# Fitting an antibody Fv to the strands and loops of FliW

This site on the flagellar assembly factor FliW, from Carboxydothermus hydrogenoformans, poses a problem of mixed chemistry. Arginines and glutamates lie among prolines, aliphatic side chains and exposed backbone groups. A binder has to cover the nonpolar surface while offering new partners to the polar groups that it cuts off from water.

The target sequence is: MFILRLFSPAFGEIEADESQIFSFPEGLPGFSHLKKFLLIRHRDNSPFFFLIAIDEPEIYFILIEPSRLLADYHVELSCEQQGLLHLSEETPVLSLNIVRIPPEAKEMIINLKAPVVFNLQEKIARQIILDADYPVRYPIPLSKVKEKADAGTK

The starting antibody Fv is: VH: QVQLVQPGAEVKKPGTSVKLSCKASGGTFSEYAIHWVRQAPGQGLEWIGDIIPRFGTANYAQKFQGRATLTVDKSTSTAYMELSSLRSEDTAVYYCAREDMHWGKKQKWGMDVWGQGTLLTVSS VL: DIVMTQSPDSLAMSLGERVTLNCKASQSVDRYLSWYQQKPGQSPKLLIYSASWRATGVPDRFSGSGSATDFTLTISSVQAEDVADYHCQQDNKEPWTFGQGTKLEIK

Predicted complex (target, then binder):
Amino acid sequence: MFILRLFSPAFGEIEADESQIFSFPEGLPGFSHLKKFLLIRHRDNSPFFFLIAIDEPEIYFILIEPSRLLADYHVELSCEQQGLLHLSEETPVLSLNIVRIPPEAKEMIINLKAPVVFNLQEKIARQIILDADYPVRYPIPLSKVKEKADAGTK
Amino acid sequence: QVQLVQPGAEVKKPGTSVKLSCKASGGTFSEYAIHWVRQAPGQGLEWIGDIIPRFGTANYAQKFQGRATLTVDKSTSTAYMELSSLRSEDTAVYYCAREDMHWGKKQKWGMDVWGQGTLLTVSS
Amino acid sequence: DIVMTQSPDSLAMSLGERVTLNCKASQSVDRYLSWYQQKPGQSPKLLIYSASWRATGVPDRFSGSGSATDFTLTISSVQAEDVADYHCQQDNKEPWTFGQGTKLEIK
């Protein structure tokens, strides 16, 4: 088992195994040169994840799994997008959305237009732009997230 | 360093259309929201809309829905705003401004780069 | 649409005085409020974002505070170069809207 160790100013010293590392062939917006990220689930039963650049660990994104908060939100990938992610019907997939949360804010802003989709088997990921008319800036109260996390203890 | 360059002035007659340009240099054009904001003489700022080149999405204030059209040309890093059915009250300085949309934790926030503005005069 | 109302409409201050500008939203905009400075004949310049964070290069004499519906911009010791119009703007809910502005002059 491979153990990755890195230091992030925001997270301190992090130990992770290679199953948490994803290749981003096209990087992410503003960071197209960053090709590898570490995905960490937030451990307080929240739907939040952190996506940390391995080569520049001061750079990270906050992601949310929207499935419990937004029942009508559906990620539908084209055949081409499925091919770029090496997806088949059996492939385990995780879909997360980038959020913006200023310090002390009571609402977060979710980019529903462009989820980050992870092939959990091959460890590749990309940000996908949906054809559906979803907003890029969708506000939602953080209190709603906390209520869902408390209710859905796993 | 990001810069936004706009033409200085345009003169148009009522009932016609205008297409204003905003050329970006520096930075990564596709990863920004380009906002359009106008200011009539002696008045405050009025948001018209924005377009995000990477997502191809445009949003408009209700007042401009149906009259304003925002487009981009990624190959030239240029944003455009077309305003139709011009009236004398459309006389204003039209600014483009950049908002950073990558939302990483080292990002700037807000409309932090502005063009110098294009003065549109609509008169008979 | 969220209406942003600034007060006062204008004011004249002596050099070195403390200036407080107010901005009120018609409904909560949380912390999603920015302040812009517009000197005569120039484009707006971002001063404050997220209610209280100074943009790059903005002097320490500028500070922002508030949340939800009531916001202030404070200039702790006004300087001659601070003569400008000041605009608040919410970016919580589209359409994004500006206040009508406050004109600051030196008497």

All structures and binding effects described here come from calculation, not from experiment. Binder residues carry the prefix H: for the heavy chain or L: for the light chain, and residues without a prefix belong to FliW. Numbering runs sequentially along each chain and follows no antibody scheme. Each mutant is built on and compared with the current lead, the best design so far, which at first is the starting Fv.

## H:R54S/L:D30L

The double mutation H:R54S/L:D30L is predicted to destabilize the complex severely. In the starting design, H:Arg54 of CDR-H2 lies against Pro29 and hydrogen-bonds to Gln127. L:Asp30 of CDR-L1 contacts Ala105 and Lys106 and forms hydrogen bonds with the backbone of Lys106 and Glu107.

Leucine removes a negative charge from beside Glu107, but its side chain cannot hydrogen-bond, and serine has far less reach than arginine. The mutant cannot be placed reliably on FliW, and the effects of the two mutations cannot be separated. Neither is kept.

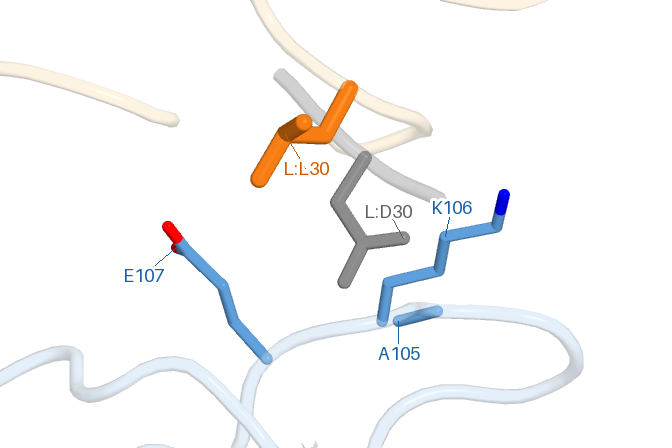
L:D30L is shown with the old side chain in gray, the new one in orange, and FliW's Ala105, Lys106 and Glu107 in blue. Here and below, any dashes link polar atoms that lie close in one sampled model; only those that persist from model to model count as bonds in the text.

## H:H102M

With H:H102M, predicted affinity stays about the same. The CDR-H3 histidine rests on Pro29 and Phe31, whereas methionine meets Gly30. Nearby, H:Gly104 gains a backbone hydrogen bond with Tyr60 and H:Lys105 reaches Phe31, but H:Trp103 loses contact with Val99, Asn111 and Arg137. Gains and losses appear to cancel, and the starting design remains the current lead.

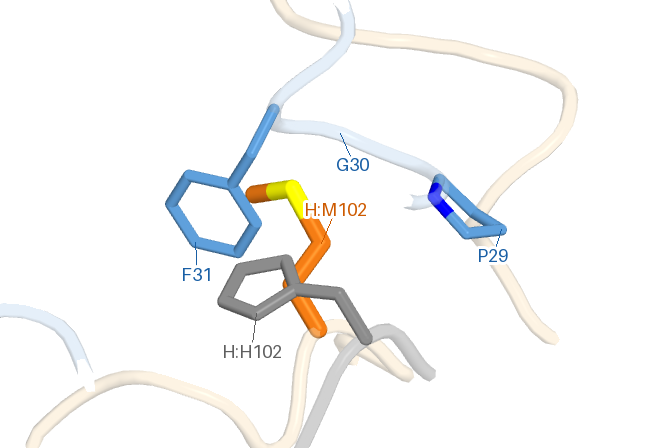
H:H102M is shown beside Pro29, Gly30 and Phe31 of FliW.

## H:R54S/H:K105M

The calculation is essentially indifferent to H:R54S/H:K105M. H:Ser54 gives up the arginine's contacts with Pro29 and Gln127 and only grazes Ile129. In CDR-H3, H:Met105 keeps the lysine's packing and backbone hydrogen bond with Tyr60 and extends to Ile62, while H:His102 picks up Phe61.

The pair is not carried forward. Tolerance of H:R54S here casts suspicion on L:D30L in the first mutant, although methionine could be masking a cost of the serine.

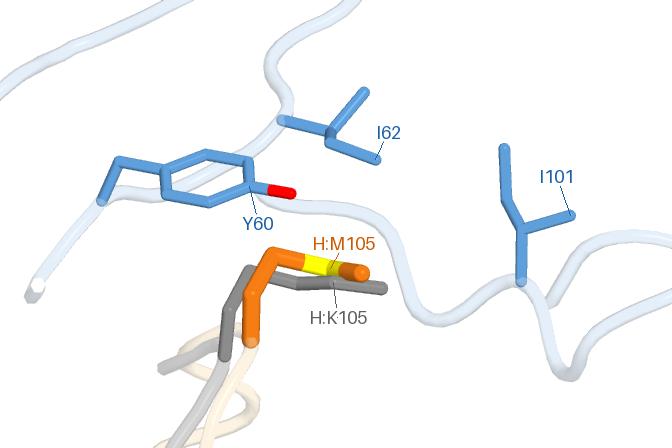
H:K105M is shown with the target's Tyr60, Ile62 and Ile101.

## H:R54I/L:S50N

Predicted binding is stronger for H:R54I/L:S50N. H:Ile54 loses the hydrogen bond to Gln127 but still sits against Pro29. In CDR-L2, L:Ser50 hardly reaches Pro102, whereas the larger asparagine settles against it.

A compact nonpolar side chain is a natural partner for a proline ring, and the asparagine may fill a small gap. Either mutation, or both, could account for the gain. The double mutant becomes the current lead.

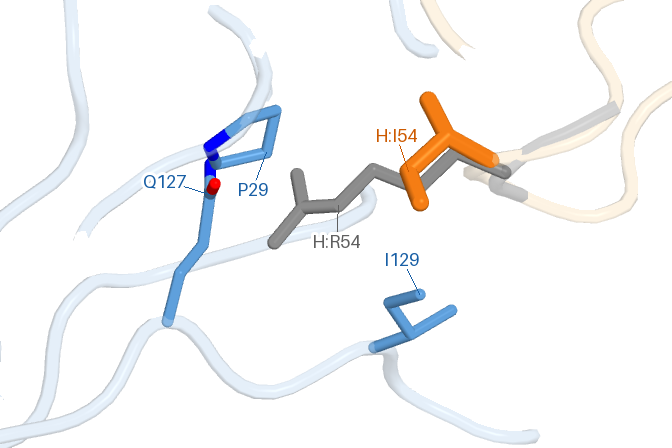
H:R54I is shown with Pro29, Gln127 and Ile129 of FliW.

## H:G104M

Predicted affinity falls steeply with H:G104M. In the current lead, this CDR-H3 glycine makes a main-chain hydrogen bond with the backbone of Tyr60, on a FliW strand. The mutant yields no trustworthy bound structure, so the cause must be inferred. Glycine allows close approaches and backbone angles that other residues resist, and the loop may need that freedom to meet the strand. Glycine is retained.

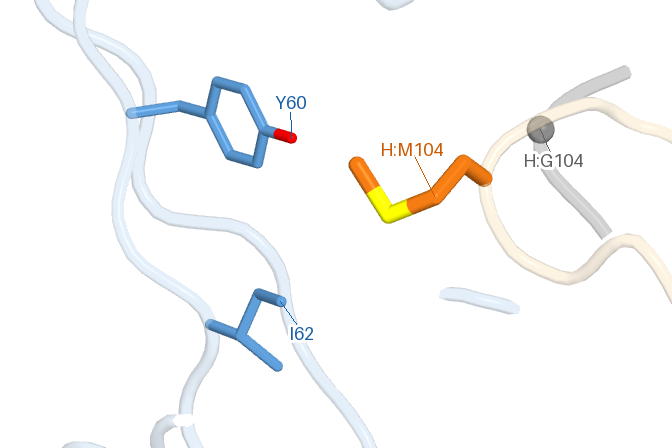
H:G104M is shown near the target's Tyr60 and Ile62, with the old binder laid onto the new pose.

## H:E99M

H:E99M is strongly disfavored by the calculation. H:Glu99, in CDR-H3, forms salt bridges with Arg100 and Arg137. Methionine is of similar length but uncharged, and with it the Fv's position becomes uncertain. Covering these arginines without the compensating carboxylate is probably costly, so the result makes chemical sense. The current lead keeps its glutamate.

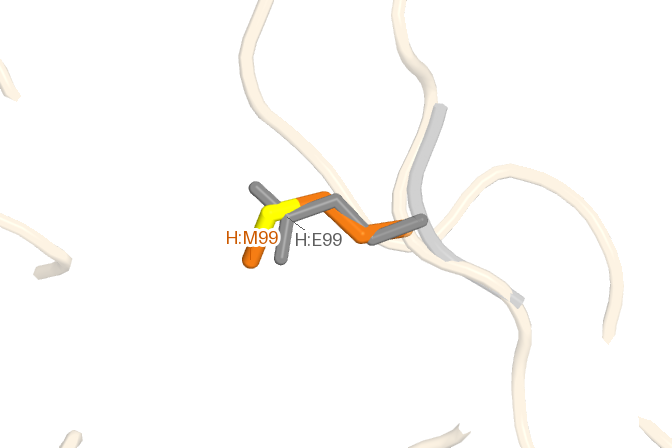
H:E99M is shown with the old binder laid onto the new pose, where no target residue is close enough to be drawn.

## L:W53F

L:W53F is predicted to stabilize the complex. Tryptophan and phenylalanine at this CDR-L2 position both lie against Pro103, a common pairing of an aromatic face with a proline ring. The smaller ring seems sufficient, though the contacts do not explain why it is preferred. The mutation joins H:R54I/L:S50N in the current lead.

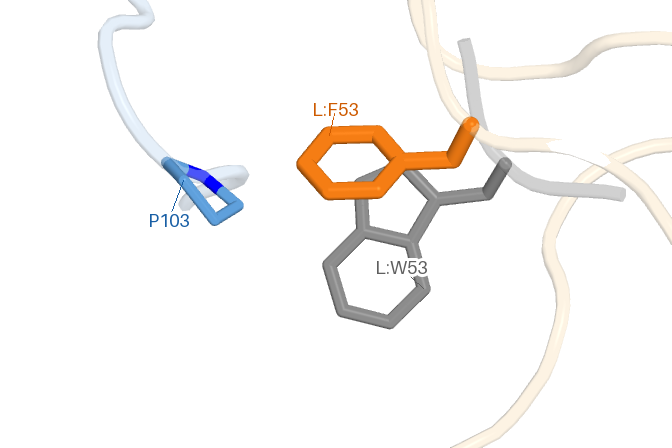
L:W53F is shown next to Pro103 of FliW.

## H:T57W

Predicted binding is much weaker with H:T57W. The small CDR-H2 threonine touches Lys113, and once tryptophan replaces it there is no dependable model of the complex. The indole may simply be too large for the space, since added nonpolar surface helps only where it fits. The mutation is dropped.

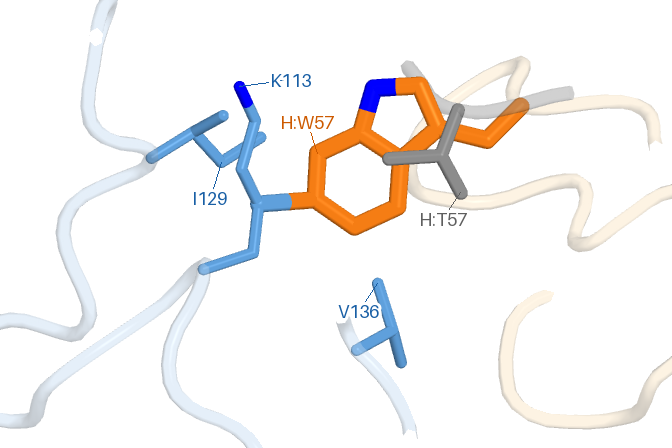
H:T57W is shown with the target's Lys113, Ile129 and Val136.

## H:K105M

Made alone on the current lead, H:K105M is disfavored by the calculation. In this background, H:Lys105 only brushes Phe31 and Tyr60. Methionine packs against Tyr60 and pairs with its backbone, which locally looks like progress.

Elsewhere, however, H:Glu99 loses its salt bridge to Arg100, H:Trp103 leaves Val99 and H:Trp109 leaves Pro102. New hydrogen bonds from H:Gln107 and L:Asn50 to Arg100 apparently do not make up the difference. The current lead is unchanged.

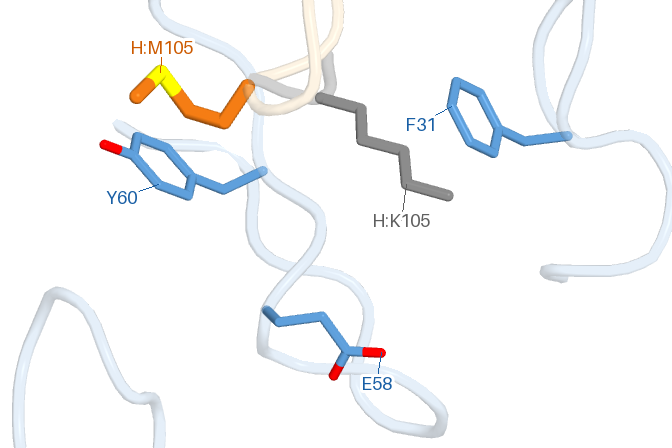
H:K105M is shown with Phe31, Glu58 and Tyr60 of FliW.

## H:K105G

H:K105G leaves predicted binding much as it was. Glycine trades the lysine's marginal contacts for a backbone hydrogen bond with Tyr60. Meanwhile, packing is lost between H:Ile54 and Pro29, H:His102 and Phe31, and H:Trp103 and Val99. The lysine side chain seems to contribute little, but removing it brings no net benefit, and the mutation is not adopted.

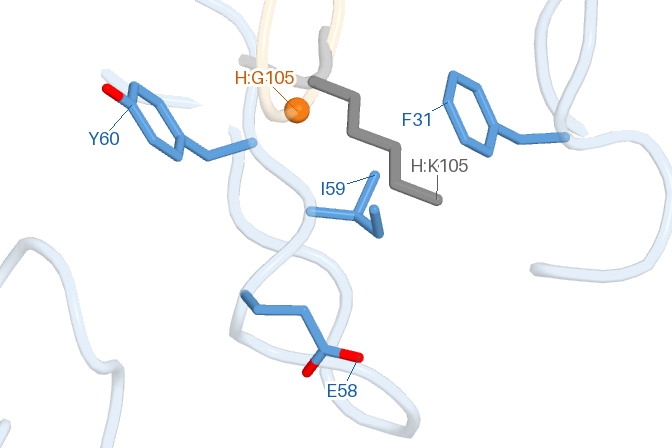
H:K105G is shown with the target's Phe31, Glu58, Ile59 and Tyr60.

## H:K105S

Predicted affinity rises with H:K105S. Where lysine makes only glancing contact, serine packs against Tyr60, pairs with its main chain, and uses its hydroxyl to hydrogen-bond to the backbone of Glu58 and Tyr60. The neighboring H:Lys106 also comes to rest on Glu58 and Ile59.

Methionine and glycine make the main-chain bond too, so that bond alone is unlikely to explain the gain. The likelier advantage is a short polar side chain that can itself engage the target's backbone. This mutant becomes the current lead.

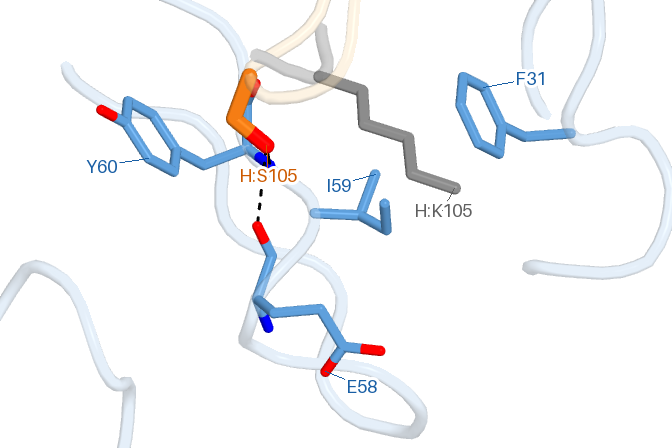
H:K105S is shown with Phe31, Glu58, Ile59 and Tyr60 of FliW.

## H:I52R

H:I52R is predicted to destabilize the complex greatly. H:Ile52 of CDR-H2 makes a nonpolar contact with Val136, and the arginine mutant has no well-defined binding mode. A long, positively charged side chain is plausibly a poor match for a valine, especially with Arg137 next along the target chain. Isoleucine stays.

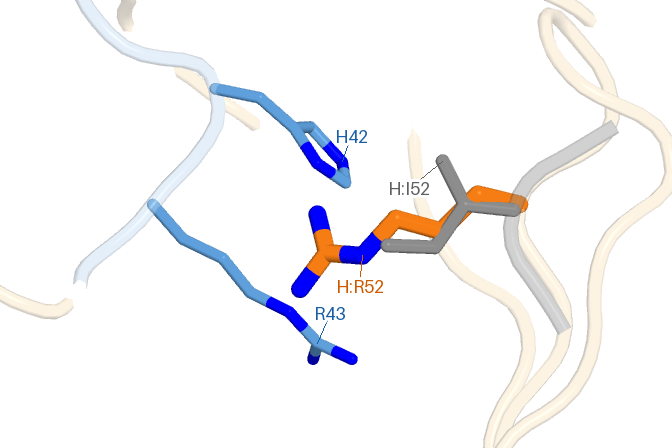
H:I52R is shown near the target's His42 and Arg43, with the old binder laid onto the new pose.

## L:Y32H

With L:Y32H, predicted binding is weaker. The CDR-L1 tyrosine lies against Pro102, Glu107 and Ile109 and hydrogen-bonds to the backbone of Glu107. Histidine keeps only the contacts with Pro102 and Ile109. Glu107 also loses its hydrogen bond with L:Asn92 and its salt bridge with L:Lys93.

The shorter side chain probably cannot reach as far as the tyrosine hydroxyl, which loosens the light chain's hold on this residue. New contacts from H:Asp100 to Arg100 and from H:Trp109 to Pro103 do not appear to compensate, and tyrosine is kept.

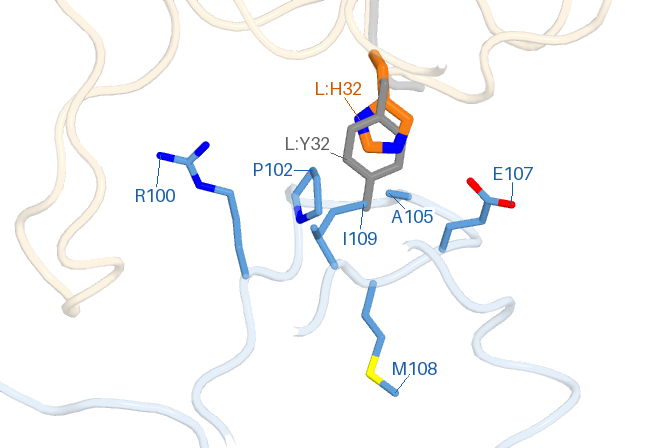
L:Y32H is shown among FliW residues including Pro102, Glu107 and Ile109.

## H:W103Q

Predicted affinity barely moves with H:W103Q. The CDR-H3 tryptophan spreads across Ile98, Val99, Arg100, Ile109, Ile110, Asn111 and Arg137. Glutamine covers less, touching Phe61 and Ile98, but it hydrogen-bonds to Asn111 and Gln127.

These polar interactions may offset the lost packing, which suggests that even a residue with extensive contacts can be replaceable. With no net gain, the current lead keeps tryptophan.

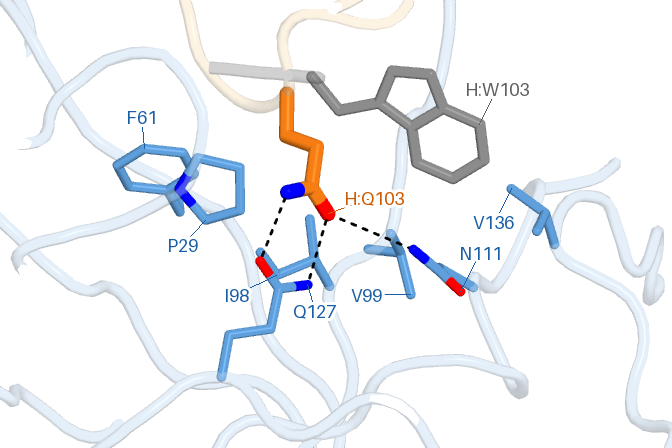
H:W103Q is shown among target residues including Phe61, Ile98, Asn111 and Gln127.

## The final design: H:R54I/H:K105S/L:S50N/L:W53F

The best design of the series carries H:R54I/H:K105S/L:S50N/L:W53F. Its predicted binding is far stronger than that of the starting Fv, and its interface is modelled with confidence.

Its sequence is: VH: QVQLVQPGAEVKKPGTSVKLSCKASGGTFSEYAIHWVRQAPGQGLEWIGDIIPIFGTANYAQKFQGRATLTVDKSTSTAYMELSSLRSEDTAVYYCAREDMHWGSKQKWGMDVWGQGTLLTVSS VL: DIVMTQSPDSLAMSLGERVTLNCKASQSVDRYLSWYQQKPGQSPKLLIYNASFRATGVPDRFSGSGSATDFTLTISSVQAEDVADYHCQQDNKEPWTFGQGTKLEIK

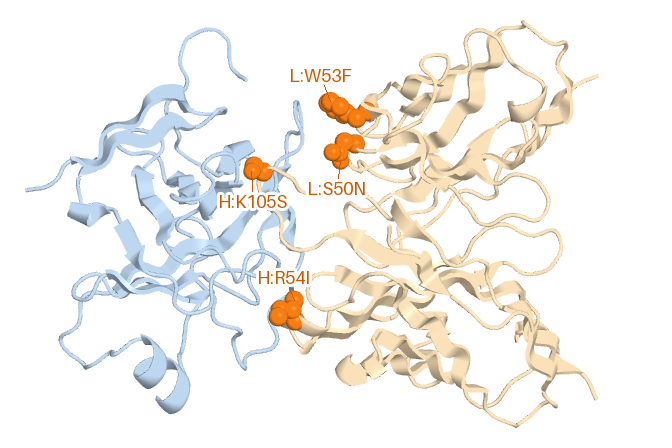
The whole final complex is shown with FliW in pale blue, the binder in pale orange, and the side chains that differ from the start as orange spheres.

## What FliW wants from a binder

The predictions favor acidic partners for the target's arginines. H:Glu99 bridges Arg100 and Arg137, and H:Asp50 and L:Glu94, which are not varied here, also pair with Arg137. Exposed backbone calls for well-placed hydrogen bonds. Beside the Tyr60 strand, the preferred residues are small, H:Gly104 and the hydroxyl-bearing H:Ser105. Around Glu107 they are L:Tyr32 and, less certainly, L:Asp30.

On the nonpolar patches, the calculation favors a close fit: aliphatic H:Ile52 on Val136 and aromatic L:Phe53 on Pro103. H:Ile54 on Pro29 and L:Asn50 on Pro102 are supported only as a pair. H:Trp103 supplies broad packing, yet glutamine does about as well there, as does methionine in place of H:His102.

The predictions argue against removing the charge of H:Glu99, putting a long cation in place of H:Ile52, adding bulk at H:Thr57 or H:Gly104, and shortening L:Tyr32. They also caution against judging a mutation by its own contacts alone, because a local gain can come with the loss of a salt bridge elsewhere in the interface.